# Mutational analysis of a minibinder against an Actinomycetota transcriptional repressor

The binder covered a largely helical surface of a transcriptional repressor from Actinomycetota, where arginines and acidic residues lay among small hydroxyl side chains and exposed tyrosine and methionine. The 94-residue minibinder met this surface with its second and third helices.

Target sequence: MTESIKSPQELQAQLRRRGLRLTAQREVVFAAVNELRHATPEQILNAVAEEMPGITLSTVYRVLDVLEQLGLVTHAHMGHAPMTYHAVDEHRHMHVVCEGCGAIESVDAATAEEFARTLSDVTGYDVDVTHMAIAGRCRSCASRSKA

Starting binder sequence: SGGRVGSFDEFEKFFYAEEKKIYAKARELAKVIKAKGMDEAKVEALWQELEKRLNAIADNLIALYKSGKITEATFMEYREKTKKLQQEMEKAYQ

Folding the sequences together gives this model.
């Protein structure tokens, strides 16, 4: 199983284990994923652009692909919401996304345990809620829409 | 370089042509890496050329997707194909 990686040293170790190059782009993108916690490739690009002038969206996508193949990041995708990336860690999370303002709340996957079990019972699938985001409206956005 | 393609048909031809060049360059990279007295300058040059070619593919794929000319399914299909090319590049480096 992939261990949680939160440091440059752990990234370097994982890359060396697989015979892969450590590049500045891979370090900076991985650091941005950890800092932002849940980010689209465009949000990652914006976060790293000052440190790495000239970095492109295509580079961010390609680095994320490498990091995901190593098991260091993973993505979440929900309906019409853009795909987001977060670092793999030992504490499993699921996400609730506000359709009004885009705010993301990360909650322990255990919160959805009964829901996941119910889906598994009905479908026969081994349900993995950590690869999904649930749409909602935060308290602030829900209040504005009452008028 | 890294030219824009205006359609999926043009992109597919571009992808296929670049794929051949990337495999050839990855094989050359592997030979240089494994050679006695490895030439680090040549390794870096080949790596940078491979990076440029892979970025050109990704640039065009993203542009088609963002402009609505391909579906998300097609985008993900070719993203997966590009991942496999990245893996071949990385194997050669090992």
């Amino acid at each position: 199983m992939t261990e949680s990686i939160k440091s440059p040293q752990e990234l370097q170790a994982q890359l060396r284990r697989r015979g892969l190059r450590l590049t500045a782009q891979r370090e900076v993108v991985f650091a941005a994923v950890n800092e932002l916690r849940h980010a689209t490739p465009e949000q990652i690009l914006n976060a790293v652009a000052e440190e790495m002038p000239g970095i492109t969206l295509s580079t961010v996508y390609r680095v994320l692909d490498v990091l995901e193949q190593l098991g260091l990041v993973t993505h979440a995708h929900m309906g019409h919401a853009p795909m987001t990336y977060h670092a793999v860690d030992e504490h499993r999370h699921m996400h609730v996304v506000c359709e009004g303002c885009g705010a993301i709340e990360s909650v322990d996957a255990a919160t959805a345990e009964e829901f996941a079990r119910t889906l598994s019972d009905v479908t026969g699938y081994d349900v993995d809620v950590t690869h999904m985001a649930i749409a909602g409206r935060c308290r602030s956005c829900a209040s504005r829409s009452k008028a | 370089s890294g030219g824009r393609v205006g359609s999926f048909d043009e992109f597919e031809k571009f992808f296929y042509a670049e794929e051949k060049k990337i495999y050839a360059k990855a094989r050359e990279l592997a030979k240089v890496i494994k050679a006695k007295g490895m030439d680090e300058a040549k390794v870096e040059a080949l790596w940078q050329e491979l990076e440029k070619r892979l970025n050109a593919i990704a640039d065009n794929l993203i542009a088609l997707y963002k402009s609505g000319k391909i579906t998300e399914a097609t985008f993900m299909e070719y993203r997966e194909k590009t991942k496999k090319l990245q893996q071949e590049m990385e194997k050669a480096y090992q």

All structures and binding outcomes described here were computed predictions, and none was measured experimentally. Each mutant was compared with the parent sequence, meaning the best design up to that point. Mutations always refer to the binder, and target residues are identified as such.

(1) Arg79→Lys altered a helix 3 residue that lay against target Tyr61, formed a salt bridge with target Asp65 and hydrogen-bonded to target Tyr85. The mutant greatly underperformed in silico and could not be placed reliably on the target. Lysine kept the charge, so arginine's reach and flat, multiply bonding guanidinium group probably mattered.

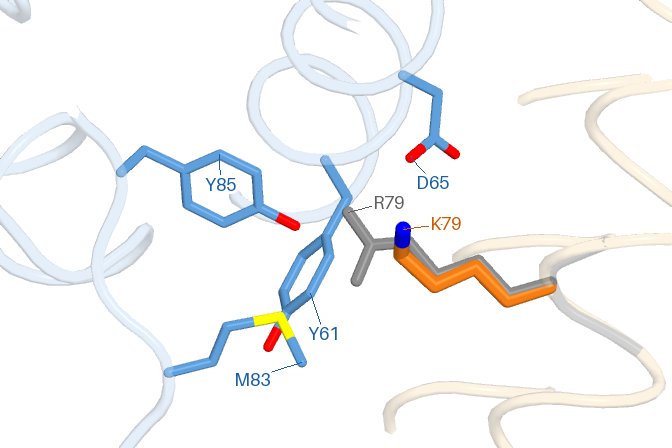
Arg79→Lys overlaid on the parent pose, with the old side chain gray, the new one orange, and target Tyr61, Asp65, Met83 and Tyr85 blue. Only one of the repeated predictions is pictured each time, with dashes for its possible hydrogen bonds; the text counts only contacts that most of the models share.

(2) Gln86→Lys replaced a helix 3 amide that hydrogen-bonded to target Arg62 and touched target Val66. It was predicted to destabilize the complex severely, and no dependable binding mode emerged. Lysine cannot accept a hydrogen bond from arginine and would presumably repel it.

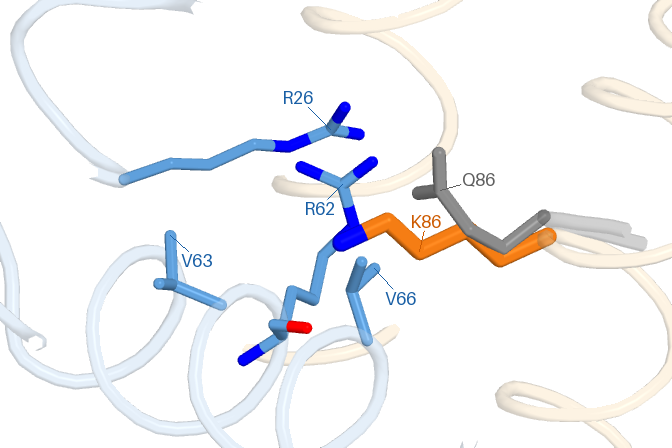
Gln86→Lys overlaid on the parent pose, near target Arg26, Arg62 and Val66.

(3) Leu54→Met + Arg79→Ser + Glu90→Asp changed a helix 2 leucine resting on target Arg62, the arginine paired with target Asp65, and a helix 3 glutamate contacting target Leu20 and Arg26. This combination underperformed badly in silico, leaving its position uncertain. Losing the arginine was a plausible cause, given the first mutant.

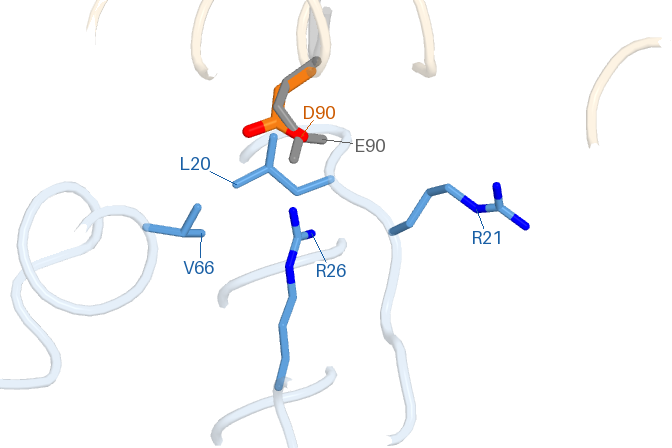
Glu90→Asp from the triple mutant, overlaid on the parent pose near target Leu20 and Arg26.

(4) Glu90→Asp alone shortened the side chain that touched target Leu20 and formed a salt bridge with target Arg26. The mutant outperformed the parent sequence in silico and replaced it. Both contacts persisted, so they did not explain the gain, although a shorter acid may lose less freedom on pairing.

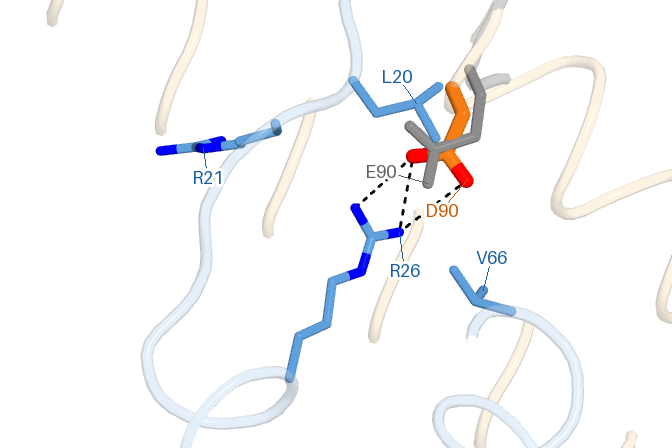
Glu90→Asp beside target Leu20, Arg21, Arg26 and Val66.

(5) Asn55→Asp + Ala58→Asp + Gln86→Met altered three neighbours of target Arg62. In helix 2, Asn55 hydrogen-bonded to it and to target Ser58 and Thr59, while Ala58 lay against target Ser58 and Arg62; Gln86 bonded to the arginine from helix 3. Strong destabilization was predicted, with no trustworthy arrangement of the chains. Two adjacent carboxylates may have been costly to bury, and methionine could not replace the glutamine's hydrogen bond.

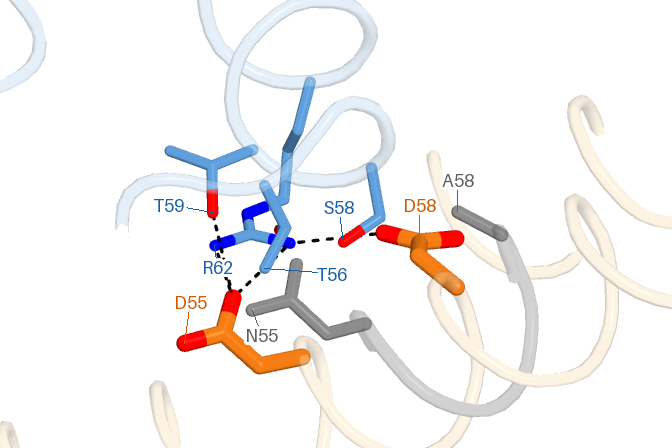
Asn55→Asp and Ala58→Asp near target Thr56, Ser58, Thr59 and Arg62.

(6) Asn55→Asp + Ile62→Glu + Tyr93→Phe changed the same asparagine, a helix 2 isoleucine covering target Leu57, Ser58 and Tyr61, and a helix 3 tyrosine that touched and hydrogen-bonded to target Arg21. In silico, the mutant underperformed by a wide margin and did not dock convincingly. Placing a charge against nonpolar target side chains was one possible reason.

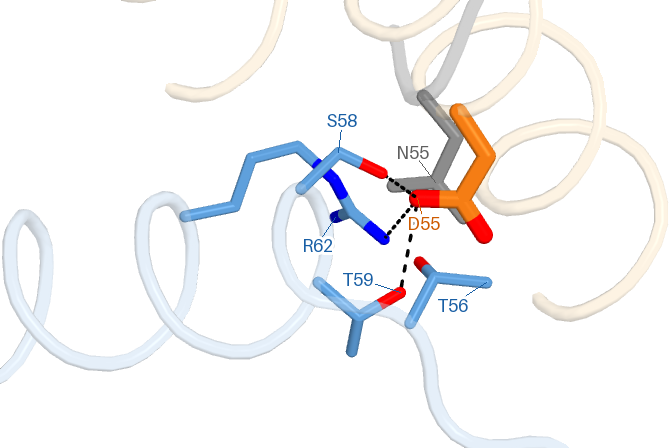
Asn55→Asp with target Ser58, Thr59 and Arg62.

(7) Glu51→Ile + Leu54→Met + Glu72→Phe replaced two helix 2 partners of target Arg62, one ionic and one nonpolar, and a helix 3 glutamate hydrogen-bonded to target His77. Together they were predicted to destabilize the complex greatly. Two polar interactions were presumably lost, but no reliable structure was available to show this.

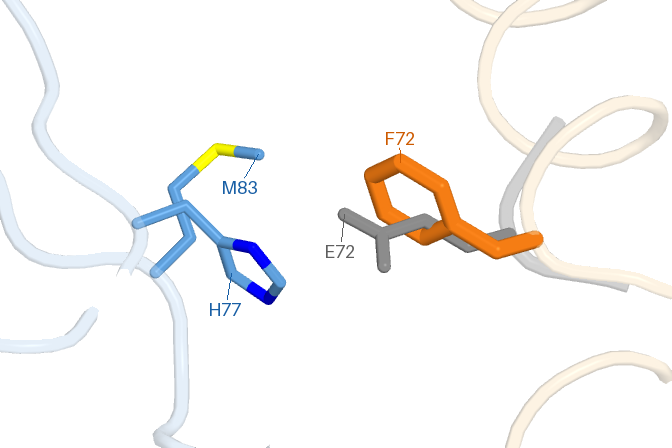
Glu72→Phe overlaid on the parent pose, near target His77 and Met83.

(8) Lys25→Glu + Glu51→Ser + Ala58→Leu involved a helix 1 lysine without persistent target contact, the glutamate paired with target Arg62, and the alanine against target Ser58 and Arg62. The mutant outperformed the parent sequence in silico, and all three mutations were carried forward. Ser51 hydrogen-bonded to target Arg62, while Leu58 kept the alanine's partners and perhaps filled the space more fully. Elsewhere, Asn55 and Tyr93 gained backbone hydrogen bonds to target Ser58 and Arg21, respectively. Binder Trp47 left target Arg21, and Arg79 lost its packing against target Asp65 and its bond to target Tyr85. No single mutation could be credited.

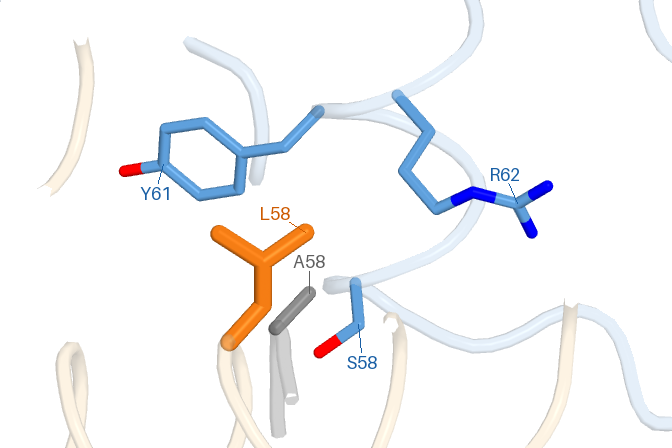
Ala58→Leu beside target Ser58, Tyr61 and Arg62.

(9) Asn55→Asp + Ile62→Glu + Met76→Lys introduced charges at the asparagine bonded to target Ser58, Thr59 and Arg62, the isoleucine on target Leu57 and Tyr61, and a helix 3 methionine touching target Met83. The prediction was for a much less stable complex, without a well-defined geometry. The two acidic mutations shared with mutant 6 were likely contributors, though neither was tested alone.

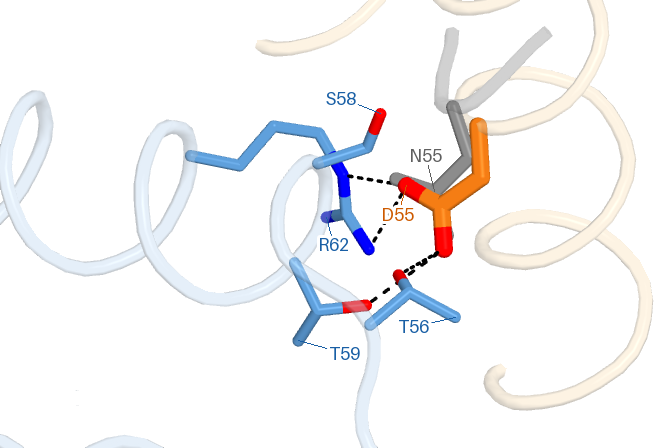
Asn55→Asp near target Thr56, Ser58, Thr59 and Arg62.

(10) Val5→Ala trimmed an N-terminal loop residue that made no lasting contact with the target. Predicted stability was essentially unchanged, and the parent sequence was retained. Alanine likewise stayed clear of the interface.

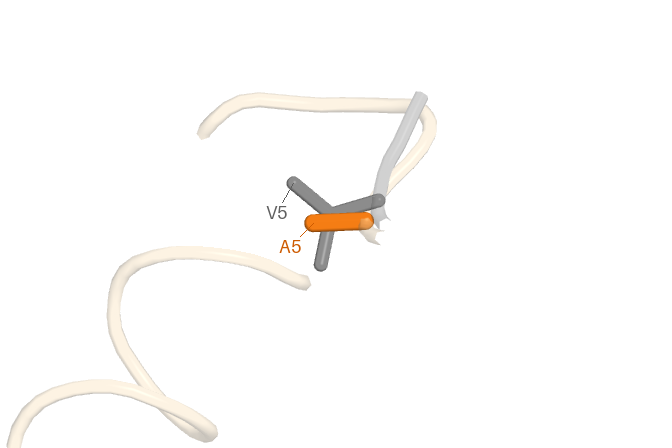
Val5→Ala, with no target residue near enough to draw.

(11) Gly3→Asn added a side chain at another loop position lacking a regular target partner. The mutant roughly matched the parent sequence in silico and was not adopted. Asparagine found no partner either, which probably explained the indifference.

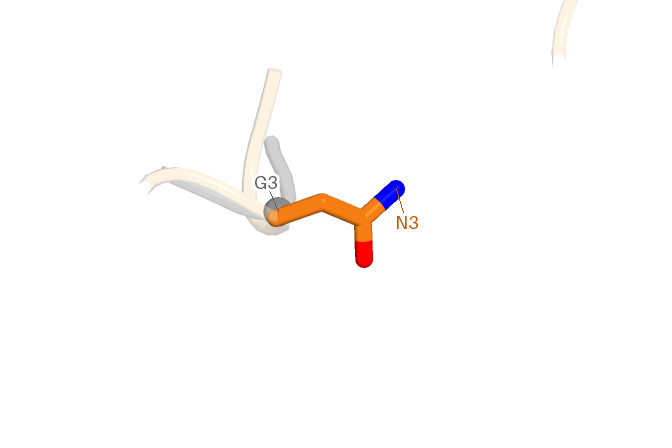
Gly3→Asn, with no target residue within drawing range.

(12) Glu44→Arg + Leu54→His + Phe75→Leu changed a helix 2 glutamate paired with target Arg21, the leucine on target Arg62, and a helix 3 phenylalanine that grazed target Tyr61. The mutant underperformed heavily in silico, and its contacts could not be assigned. Charge reversal opposite target Arg21 would be repulsive, although the other mutations may also have contributed.

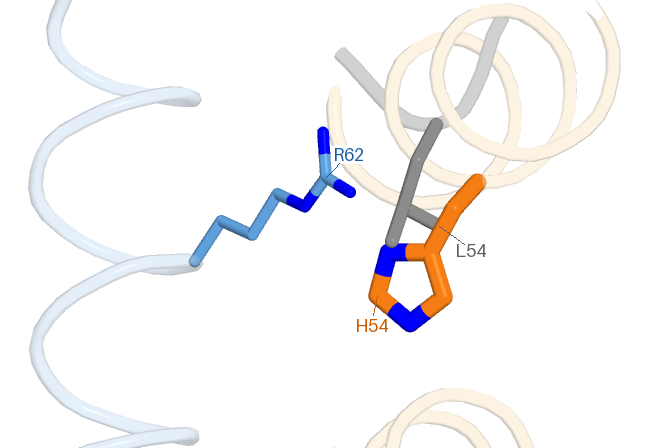
Leu54→His beside target Arg62.

(13) Leu54→Tyr + Ile62→Ala + Tyr93→Glu exchanged the residues lying against target Arg62, target Leu57 and Tyr61, and target Arg21, respectively. Severe destabilization was predicted, with no credible placement of the binder. Removing the isoleucine's bulk and the ring at position 93 may have thinned the packing at two separate sites.

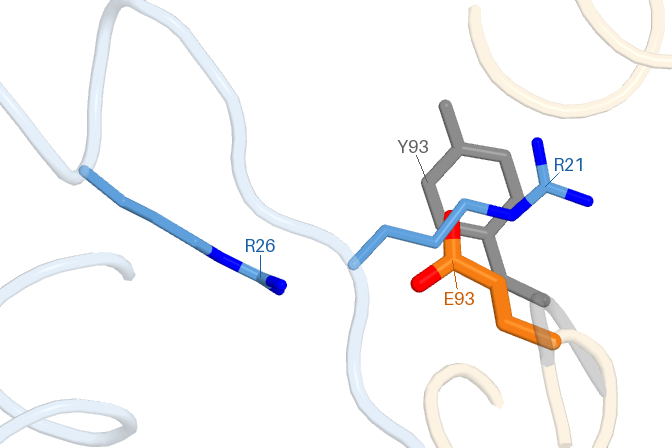
Tyr93→Glu overlaid on the parent pose, near target Arg21 and Arg26.

(14) Leu58→Tyr enlarged the side chain resting on target Ser58 and Arg62. This mutant greatly underperformed the parent sequence in silico. Tyrosine kept both partners, reached target Tyr61 and hydrogen-bonded to target Asp65. Arg79 also recovered its lost contacts, but the salt bridge from Glu44 to target Arg21 disappeared. The local contacts did not explain the result; the ring may have shifted helix 2 at the expense of that distant pairing.

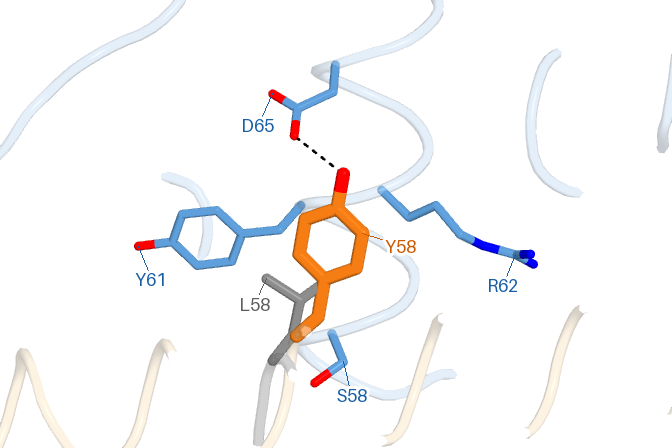
Leu58→Tyr among target Ser58, Tyr61, Arg62 and Asp65.

(15) Leu54→Tyr alone placed a ring where leucine had touched target Arg62. It was predicted to destabilize the complex strongly. Tyrosine still met the arginine, and binder Ile62, Glu72 and Tyr93 gained contacts, but Asn55 lost its hold on target Ser58 and Thr59. The extra bulk apparently disturbed the neighbouring hydrogen bonds.

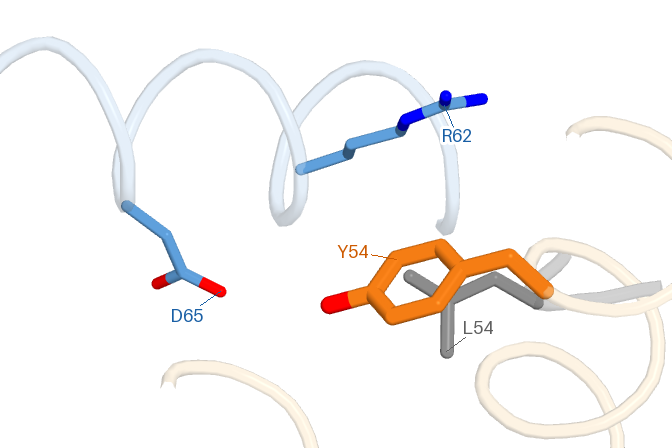
Leu54→Tyr near target Arg62 and Asp65.

(16) Gly2→Ala + Phe75→Trp + Met76→Trp altered a loop glycine with no consistent partner, the phenylalanine skimming target Tyr61, and the methionine on target Met83. In silico, this mutant outperformed the parent sequence and took its place. Trp75 now sat against target Tyr61, Trp76 retained target Met83, and Ala2 remained off the interface. The broad indole rings probably covered this patch better, although their effects were not isolated.

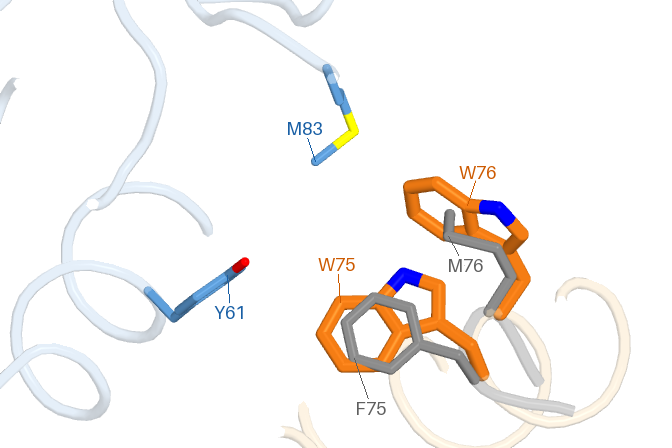
Phe75→Trp and Met76→Trp with target Tyr61 and Met83.

(17) Leu54→Val + Asp90→Ser + Gln94→Ser shortened the leucine on target Arg62, the aspartate engaging target Leu20 and Arg26, and the terminal glutamine against target Gly19. A large loss of stability was predicted. Val54 still touched target Arg62, but both serines only brushed the target. Among other shifts, Gln86 moved its hydrogen bond from target Arg62 to target Asp65, and binder Asn55 and Asp59 lost backbone bonds to target Ser58. The missing salt bridge to target Arg26 plausibly contributed.

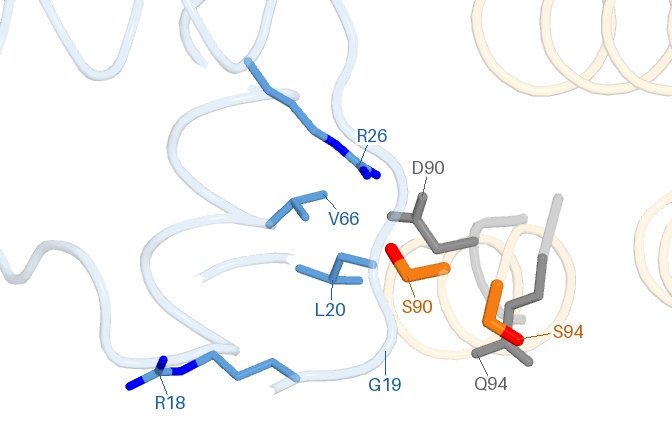
Asp90→Ser and Gln94→Ser near target Gly19, Leu20 and Arg26.

(18) Asp90→Asn neutralized the residue that touched target Leu20 and paired with target Arg26. The mutant underperformed in silico and was not kept. Asparagine preserved the packing but made a hydrogen bond in place of the salt bridge. Because the two side chains are similar in shape, the charge itself appeared to matter.

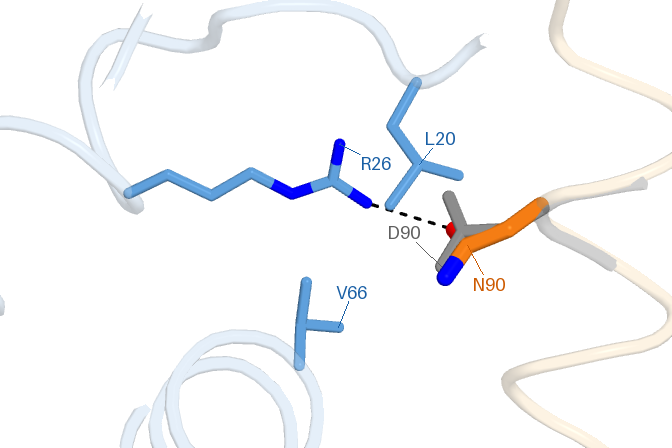
Asp90→Asn beside target Leu20, Arg26 and Val66.

The best design overall was mutant 16, which far outperformed the starting design in silico and had a confidently predicted interface. It carried Gly2→Ala + Lys25→Glu + Glu51→Ser + Ala58→Leu + Phe75→Trp + Met76→Trp + Glu90→Asp.

Final binder sequence: SAGRVGSFDEFEKFFYAEEKKIYAEARELAKVIKAKGMDEAKVEALWQELSKRLNAILDNLIALYKSGKITEATWWEYREKTKKLQQEMDKAYQ

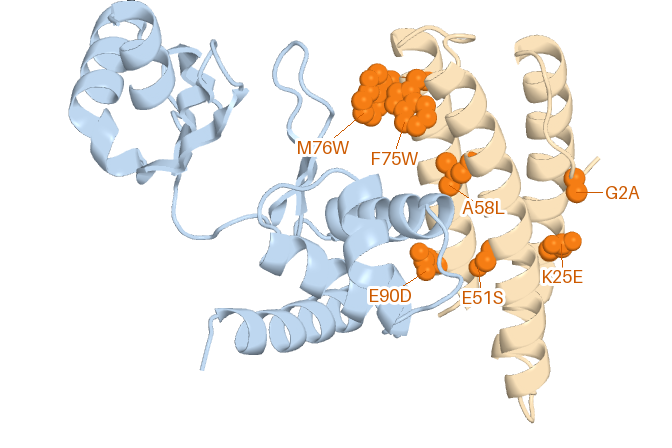
The final complex, with the target pale blue, the binder pale orange and side chains differing from the start as orange spheres.

The predictions favored a binder that surrounded target Arg62 with neutral hydrogen-bonding groups (Ser51, Asn55 and Gln86) and medium-sized aliphatic side chains (Leu54 and Leu58). Target Tyr61 and Met83 were best covered by Ile62, Trp75 and Trp76, while Glu44 and Tyr93 held target Arg21, although these positions were varied only in combination. Single mutations supported arginine at position 79, opposite target Tyr61 and Asp65, and a short acid at position 90, opposite target Arg26. The predictions disfavored lysine at 79 or 86, tyrosine at 54 or 58, a neutral residue at 90, and combinations placing acids at 55, 58 or 62.